# A nanobody at the surface of sll0720

Our starting design is a nanobody that lays its CDR3 loop along a strand of sll0720, an uncharacterized protein from Synechocystis sp. All structures and binding effects here are predicted by a model, and none is an experimental finding.

The target sequence: MTADKYTVAINENALKILGEIVFLMGASQNFAKYPVSFIINYLLPSIYLNQYRIYRTVKDNKPIGFACWAFINDQVEKELIENDINLSVEERNSGENIYVLYFIAPFGHAKQIVHDLKNNIFPNKIVKGLRLDKDGKKVLRVATYYC

The starting nanobody: EVQLVESGGGLVQPGGSLRLSCAASGFTFSSNYFIGWVRRAPGKGEELVARIRLKDGATYYADSVKGRFTISADISKNTAYLQMNSLRVEDTAVYYCARDIVISEDIYTDDIWGQGTLVTVSS

Computed backbone of the complex, before any changes:
Amino acid sequence: MTADKYTVAINENALKILGEIVFLMGASQNFAKYPVSFIINYLLPSIYLNQYRIYRTVKDNKPIGFACWAFINDQVEKELIENDINLSVEERNSGENIYVLYFIAPFGHAKQIVHDLKNNIFPNKIVKGLRLDKDGKKVLRVATYYC
Amino acid sequence: EVQLVESGGGLVQPGGSLRLSCAASGFTFSSNYFIGWVRRAPGKGEELVARIRLKDGATYYADSVKGRFTISADISKNTAYLQMNSLRVEDTAVYYCARDIVISEDIYTDDIWGQGTLVTVSS
């Protein structure tokens, strides 16, 4: 998408969130190798839609976790599973199937974040998680969680 | 609709005082929330000014306002307050009320902000 760089909303909160995500990616073995274009194409659309959470320590407000998700229709779900997880802004809010797209928790807080997703964000919902290839782009496996 | 509505901003002279209010609408204050005040000055980033944990009333203040500002909450009125004393020109900013969700004793996530109230400290 040739013009997607300036279609990204740039405000001070978005810049803060991006900086925290970069910090979290850098602390993760898997995500530290990802190019900057991954952030723009795969993470930023969910941030723009406010379909993410960032988690911080109470004591010193240090970022320790990030999760983002999409709400997709059956057609988009099929394309996601068969092709590439690079969903547009429109596709990420196209329906009712809930997918957690990316989950970054490099400091050992995964259980607390999963608890929040299941009990506070998606109570009584069916949520699907993804196991992705090493580049974070293709779906290897789908896990289903009954929240 | 779930909202936070700030009020009490305005123009005040250096050394003066203001009291900001933050009223919850569409939800009630709960022990699993922080309520905080974040400010943004023109051309500057955001600063967490003060935060109160509703579970036990524990407070947190930025060094820049410590001793001058006091945060409090009235759970029965679903309202939090920021008493700002000895105001300085540097305190000029839009002040936003924010609700954060406490995930555990050590972890929180940010949730909703109000629309902000302008505080101008000027002769």

Numbering is sequential along each chain, with no antibody scheme. In CDR3, Asp106 and Tyr108 pair backbone to backbone with target Val58 and Arg56, while Thr109 hydrogen-bonds to the backbone of target Ile54. Binder Ile103 and Ile107 gather around target Tyr55. Beyond this loop, binder Phe34 and Arg51 meet target Val58, and framework Glu46 forms a salt bridge with target Lys16.

## The strand and its adjoining loop

We begin with isoleucine 107 to leucine and tyrosine 108 to tryptophan. Given these mutations, the model would expect greatly diminished binding. Originally, the isoleucine nestles among target Tyr55, Thr57, Ile64 and His109, and the tyrosine hydrogen-bonds to target Asn61. The mutant cannot be placed reliably, so shape may matter here, though we cannot say at which position.

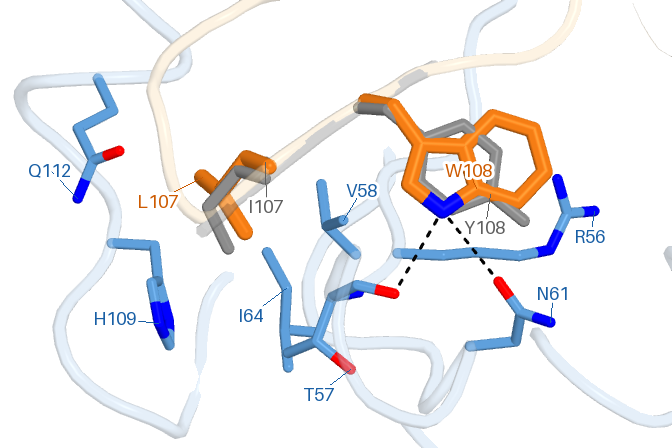
Isoleucine 107 to leucine and tyrosine 108 to tryptophan, with old side chains gray, new ones orange, and target residues including Arg56, Asn61 and Ile64 blue. These views use one predicted model apiece and draw its polar contacts as dashes; the text goes by what most predictions agree on, which may be fewer bonds.

Following phenylalanine 34 to valine, aspartate 106 to phenylalanine and aspartate 110 to leucine, the complex is predicted to be far less stable. The first two positions originally meet target Val58, and the third forms a salt bridge with target Arg56. No convincing arrangement emerges to show which change matters.

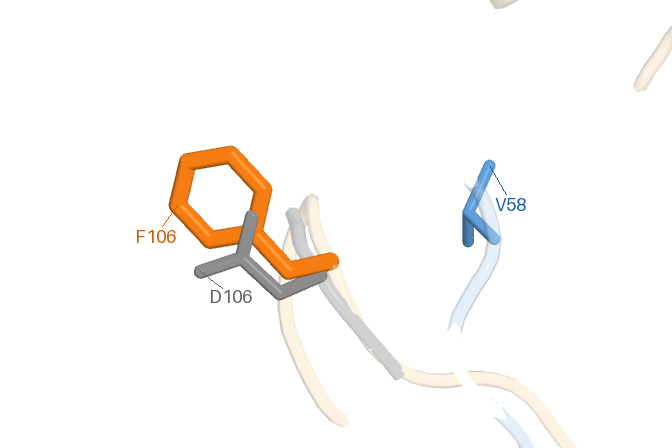
Aspartate 106 to phenylalanine, beside target Val58.

## The flanks of CDR3

The mutant combining asparagine 32 to lysine, isoleucine 101 to arginine and aspartate 110 to arginine looks, in the model, like a far better binder than the starting design. Binder Ile101 has no lasting contact, whereas arginine forms a salt bridge with target Asp116 and rests against target Asn120, despite the like charge of target Arg53 nearby. Position 32 stays unengaged, and position 110 trades its salt bridge for a like-charged neighbor, target Lys16. Binder Arg101 is the plausible contributor, but this mutant does not isolate it. All three mutations pass into the current lead.

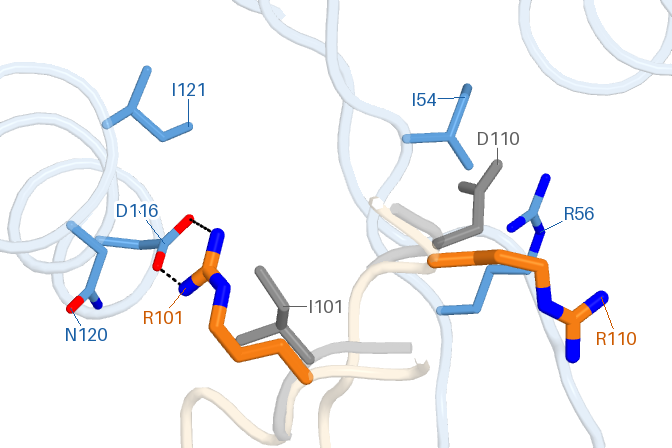
Isoleucine 101 to arginine and aspartate 110 to arginine, with target Arg56, Asp116 and Asn120.

Scoring valine 102 to leucine with glutamate 105 to aspartate suggests slightly better predicted binding. The leucine grazes target Val58, where valine has no regular partner, and position 105 brushes that residue before and after. Such faint contacts hardly explain the gain. Both mutations are kept.

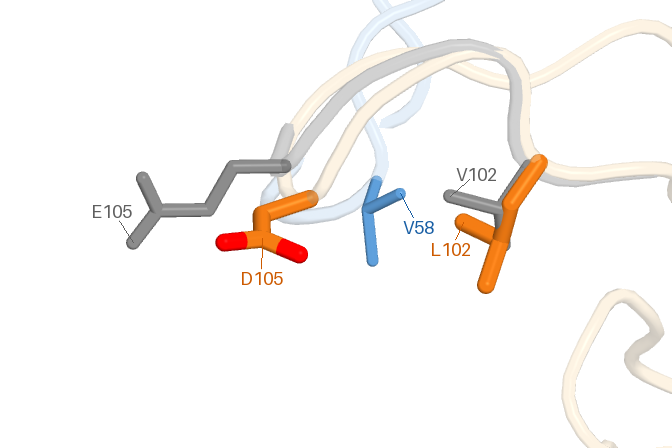
Valine 102 to leucine and glutamate 105 to aspartate, near target Val58.

## Between helix and strand

When phenylalanine 34 to valine and arginine 101 to tyrosine enter the current lead, predicted binding declines sharply. Valine loses touch with target Val58. Tyrosine still reaches target Asp116 and Asn120, but offers a neutral hydrogen bond in place of the salt bridge. Either loss could contribute.

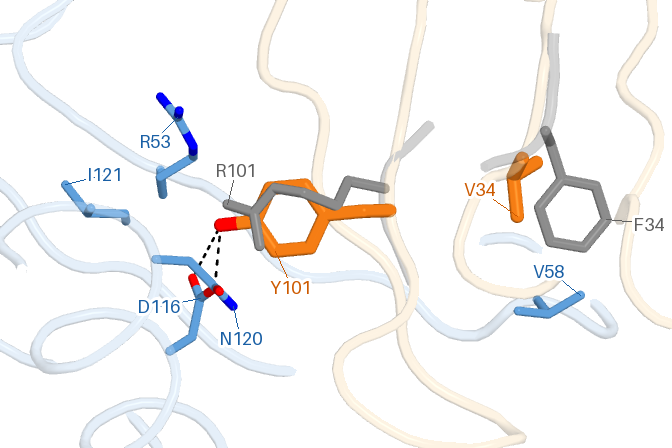
Phenylalanine 34 to valine and arginine 101 to tyrosine, with target Val58, Asp116 and Asn120.

Given isoleucine 103 to arginine and threonine 109 to phenylalanine, the model would expect much weaker binding. The arginine gains a salt bridge to target Asp116 but gives up target Tyr55 and Ile113. The phenylalanine stays against target Arg53 and Tyr55 but cannot hydrogen-bond to target Ile54. An extra charge pair apparently does not repay these losses.

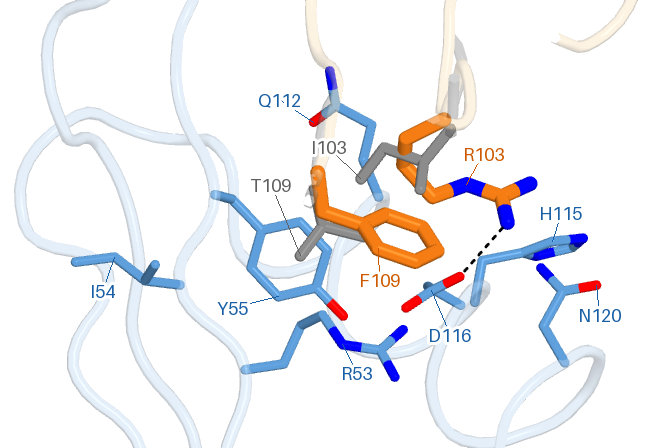
Isoleucine 103 to arginine and threonine 109 to phenylalanine, with target Ile54, Tyr55 and Asp116.

The isoleucine 107 to valine mutant looks, by prediction, like neither a better nor a worse binder than the current lead. One carbon smaller, valine keeps target Tyr55 and Ile64 while releasing target Arg56, Thr57 and His109. That hydrophobic contact may be enough. The current lead retains isoleucine.

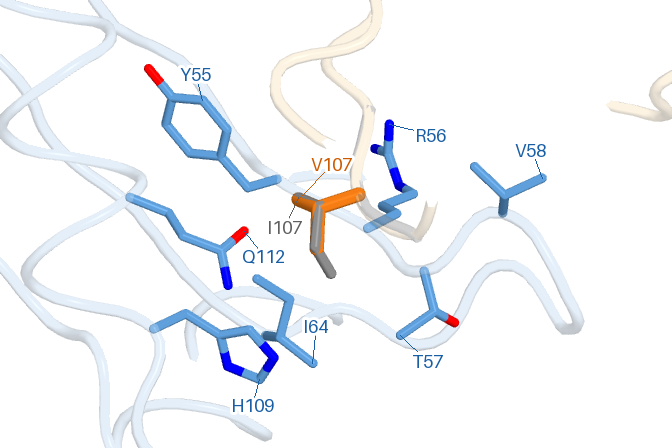
Isoleucine 107 to valine, among target Tyr55, Thr57, Ile64 and His109.

Scoring arginine 51 to tyrosine with arginine 101 to isoleucine suggests far poorer binding in the model. Binder Arg51 hydrogen-bonds to target Asn61 and the backbone of target Val58, whereas tyrosine only skims the asparagine. Isoleucine at 101 lets go of target Asp116 and Asn120. Polar links disappear at both sites, so we cannot divide the blame.

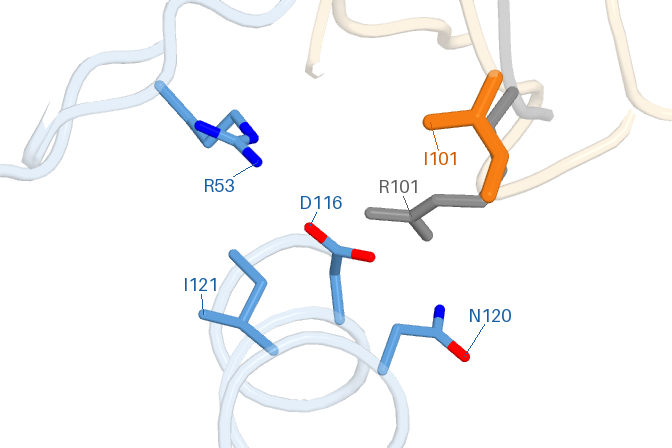
Arginine 101 to isoleucine, with target Arg53, Asp116 and Asn120.

When arginine 101 to glutamate and isoleucine 107 to valine are introduced together, computed binding falls steeply. Valine again holds target Tyr55 and Ile64, and it is neutral alone, which points to the glutamate. A negative charge now faces target Asp116, probably turning attraction into repulsion.

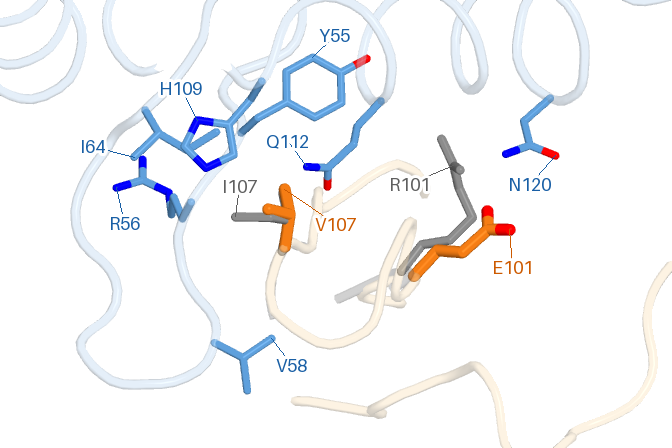
Arginine 101 to glutamate and isoleucine 107 to valine, with target Tyr55, Ile64 and Asn120.

## Along the paired backbones

Given phenylalanine 34, tyrosine 108 and threonine 109 each mutated to tryptophan, the model would expect severely reduced binding. The original residues line the target from Arg53 to Val58, and the mutant finds no dependable position. These large rings may crowd a surface where the backbones must approach closely.

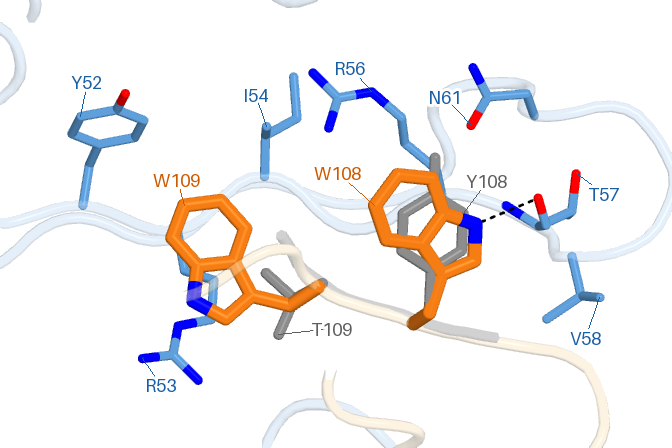
Tyrosine 108 to tryptophan and threonine 109 to tryptophan, with target Arg53, Ile54, Arg56 and Asn61.

Following arginine 101 to glutamate, aspartate 106 to glutamate and isoleucine 107 to valine, the modelled complex is much less stable. Position 106 keeps its backbone bond to target Val58, and valine makes its reduced set of contacts. Repulsion between binder Glu101 and target Asp116 is again the likely cause.

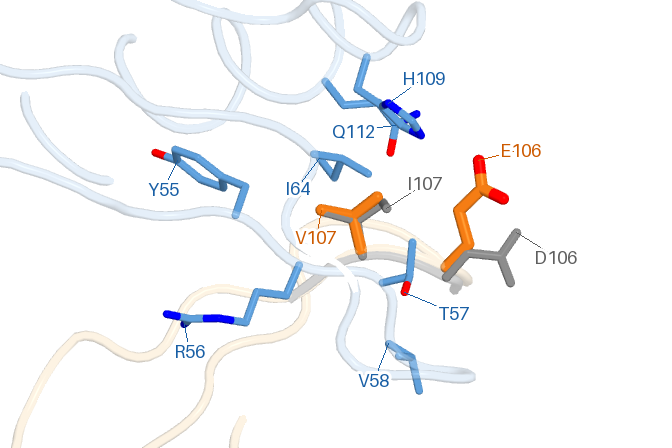
Aspartate 106 to glutamate and isoleucine 107 to valine, with target Tyr55, Val58 and Ile64.

## Around target Tyr55 and Val58

The isoleucine 103 to tyrosine mutant looks like a far worse binder than the current lead in the prediction. Isoleucine fits among target Tyr55, Gln112, Ile113 and Asp116, where strand meets helix. With tyrosine, the model cannot settle on a complex, suggesting that the long ring fits this space poorly.

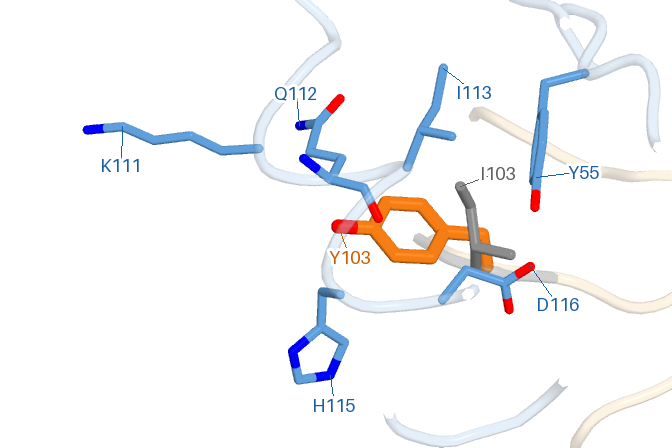
Isoleucine 103 to tyrosine, among target Tyr55, Gln112, Ile113 and Asp116.

Scoring threonine 109 to valine suggests that predicted binding is probably poorer. Valine has nearly the same shape and still leans on target Arg53 and Tyr55. It lacks the hydroxyl, however, and the hydrogen bond to the backbone of target Ile54 disappears, which could account for a decline.

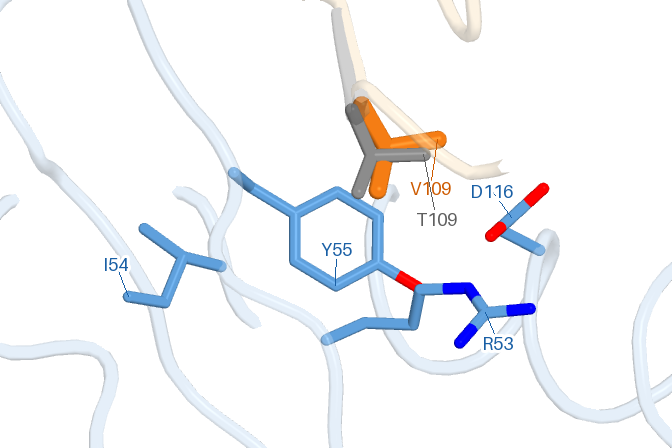
Threonine 109 to valine, with target Arg53, Ile54 and Tyr55.

When isoleucine 103 to histidine, aspartate 106 to tyrosine and threonine 109 to glutamate enter the current lead, expected binding drops heavily. There is no trustworthy structure to inspect. Positions 103 and 109 normally flank target Tyr55, where larger polar groups may be unwelcome, but the change at 106, opposite target Val58, could also contribute.

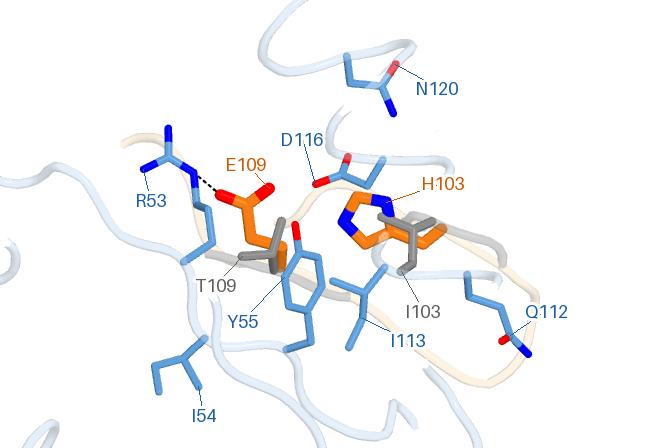
Isoleucine 103 to histidine and threonine 109 to glutamate, with target Ile54, Tyr55, Ile113 and Asp116.

Given phenylalanine 34 to leucine, the model would expect improved binding. The phenylalanine ring sits against target Val58, while leucine only brushes it. No new contact appears, so the contacts leave this gain unexplained. The mutation is kept.

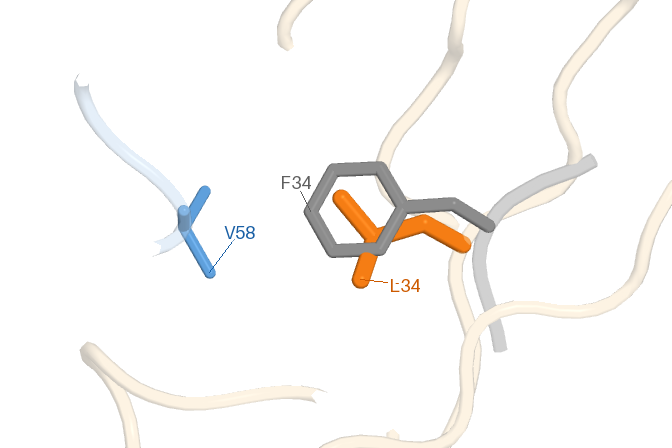
Phenylalanine 34 to leucine, beside target Val58.

## The whole interface

That mutant is the best design overall, predicted to bind far better than the start. It carries Lys32, Leu34, Arg101, Leu102, Asp105 and Arg110.

Its sequence: EVQLVESGGGLVQPGGSLRLSCAASGFTFSSKYLIGWVRRAPGKGEELVARIRLKDGATYYADSVKGRFTISADISKNTAYLQMNSLRVEDTAVYYCARDRLISDDIYTRDIWGQGTLVTVSS

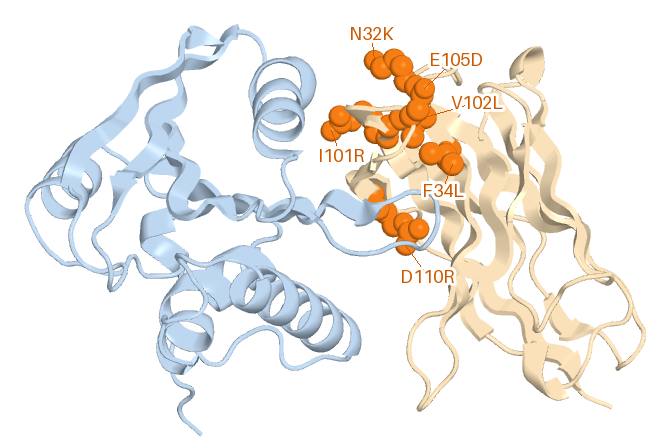
The final complex, with the target pale blue, the binder pale orange and side chains that differ from the start as orange spheres.

So what does this target want? The predictions favor a CDR3 running along its strand, with binder Asp106 and Tyr108 supplying backbone bonds. They favor compact hydrophobic side chains nearby: isoleucine at binder position 103, and isoleucine or valine at 107. Position 109 probably needs threonine's small, hydrogen-bonding side chain.

Around that core, the predictions favor arginine at binder position 101, facing target Asp116, and leucine over phenylalanine at 34. The best design also keeps hydrogen bonds from binder Arg51 to target Val58 and Asn61, and from binder Ser104 to target Gln112.

They argue against a negative charge at binder position 101 and tyrosine at 103. Tryptophan at 108 and bulky residues at 109 also look risky, although we see those only alongside other mutations.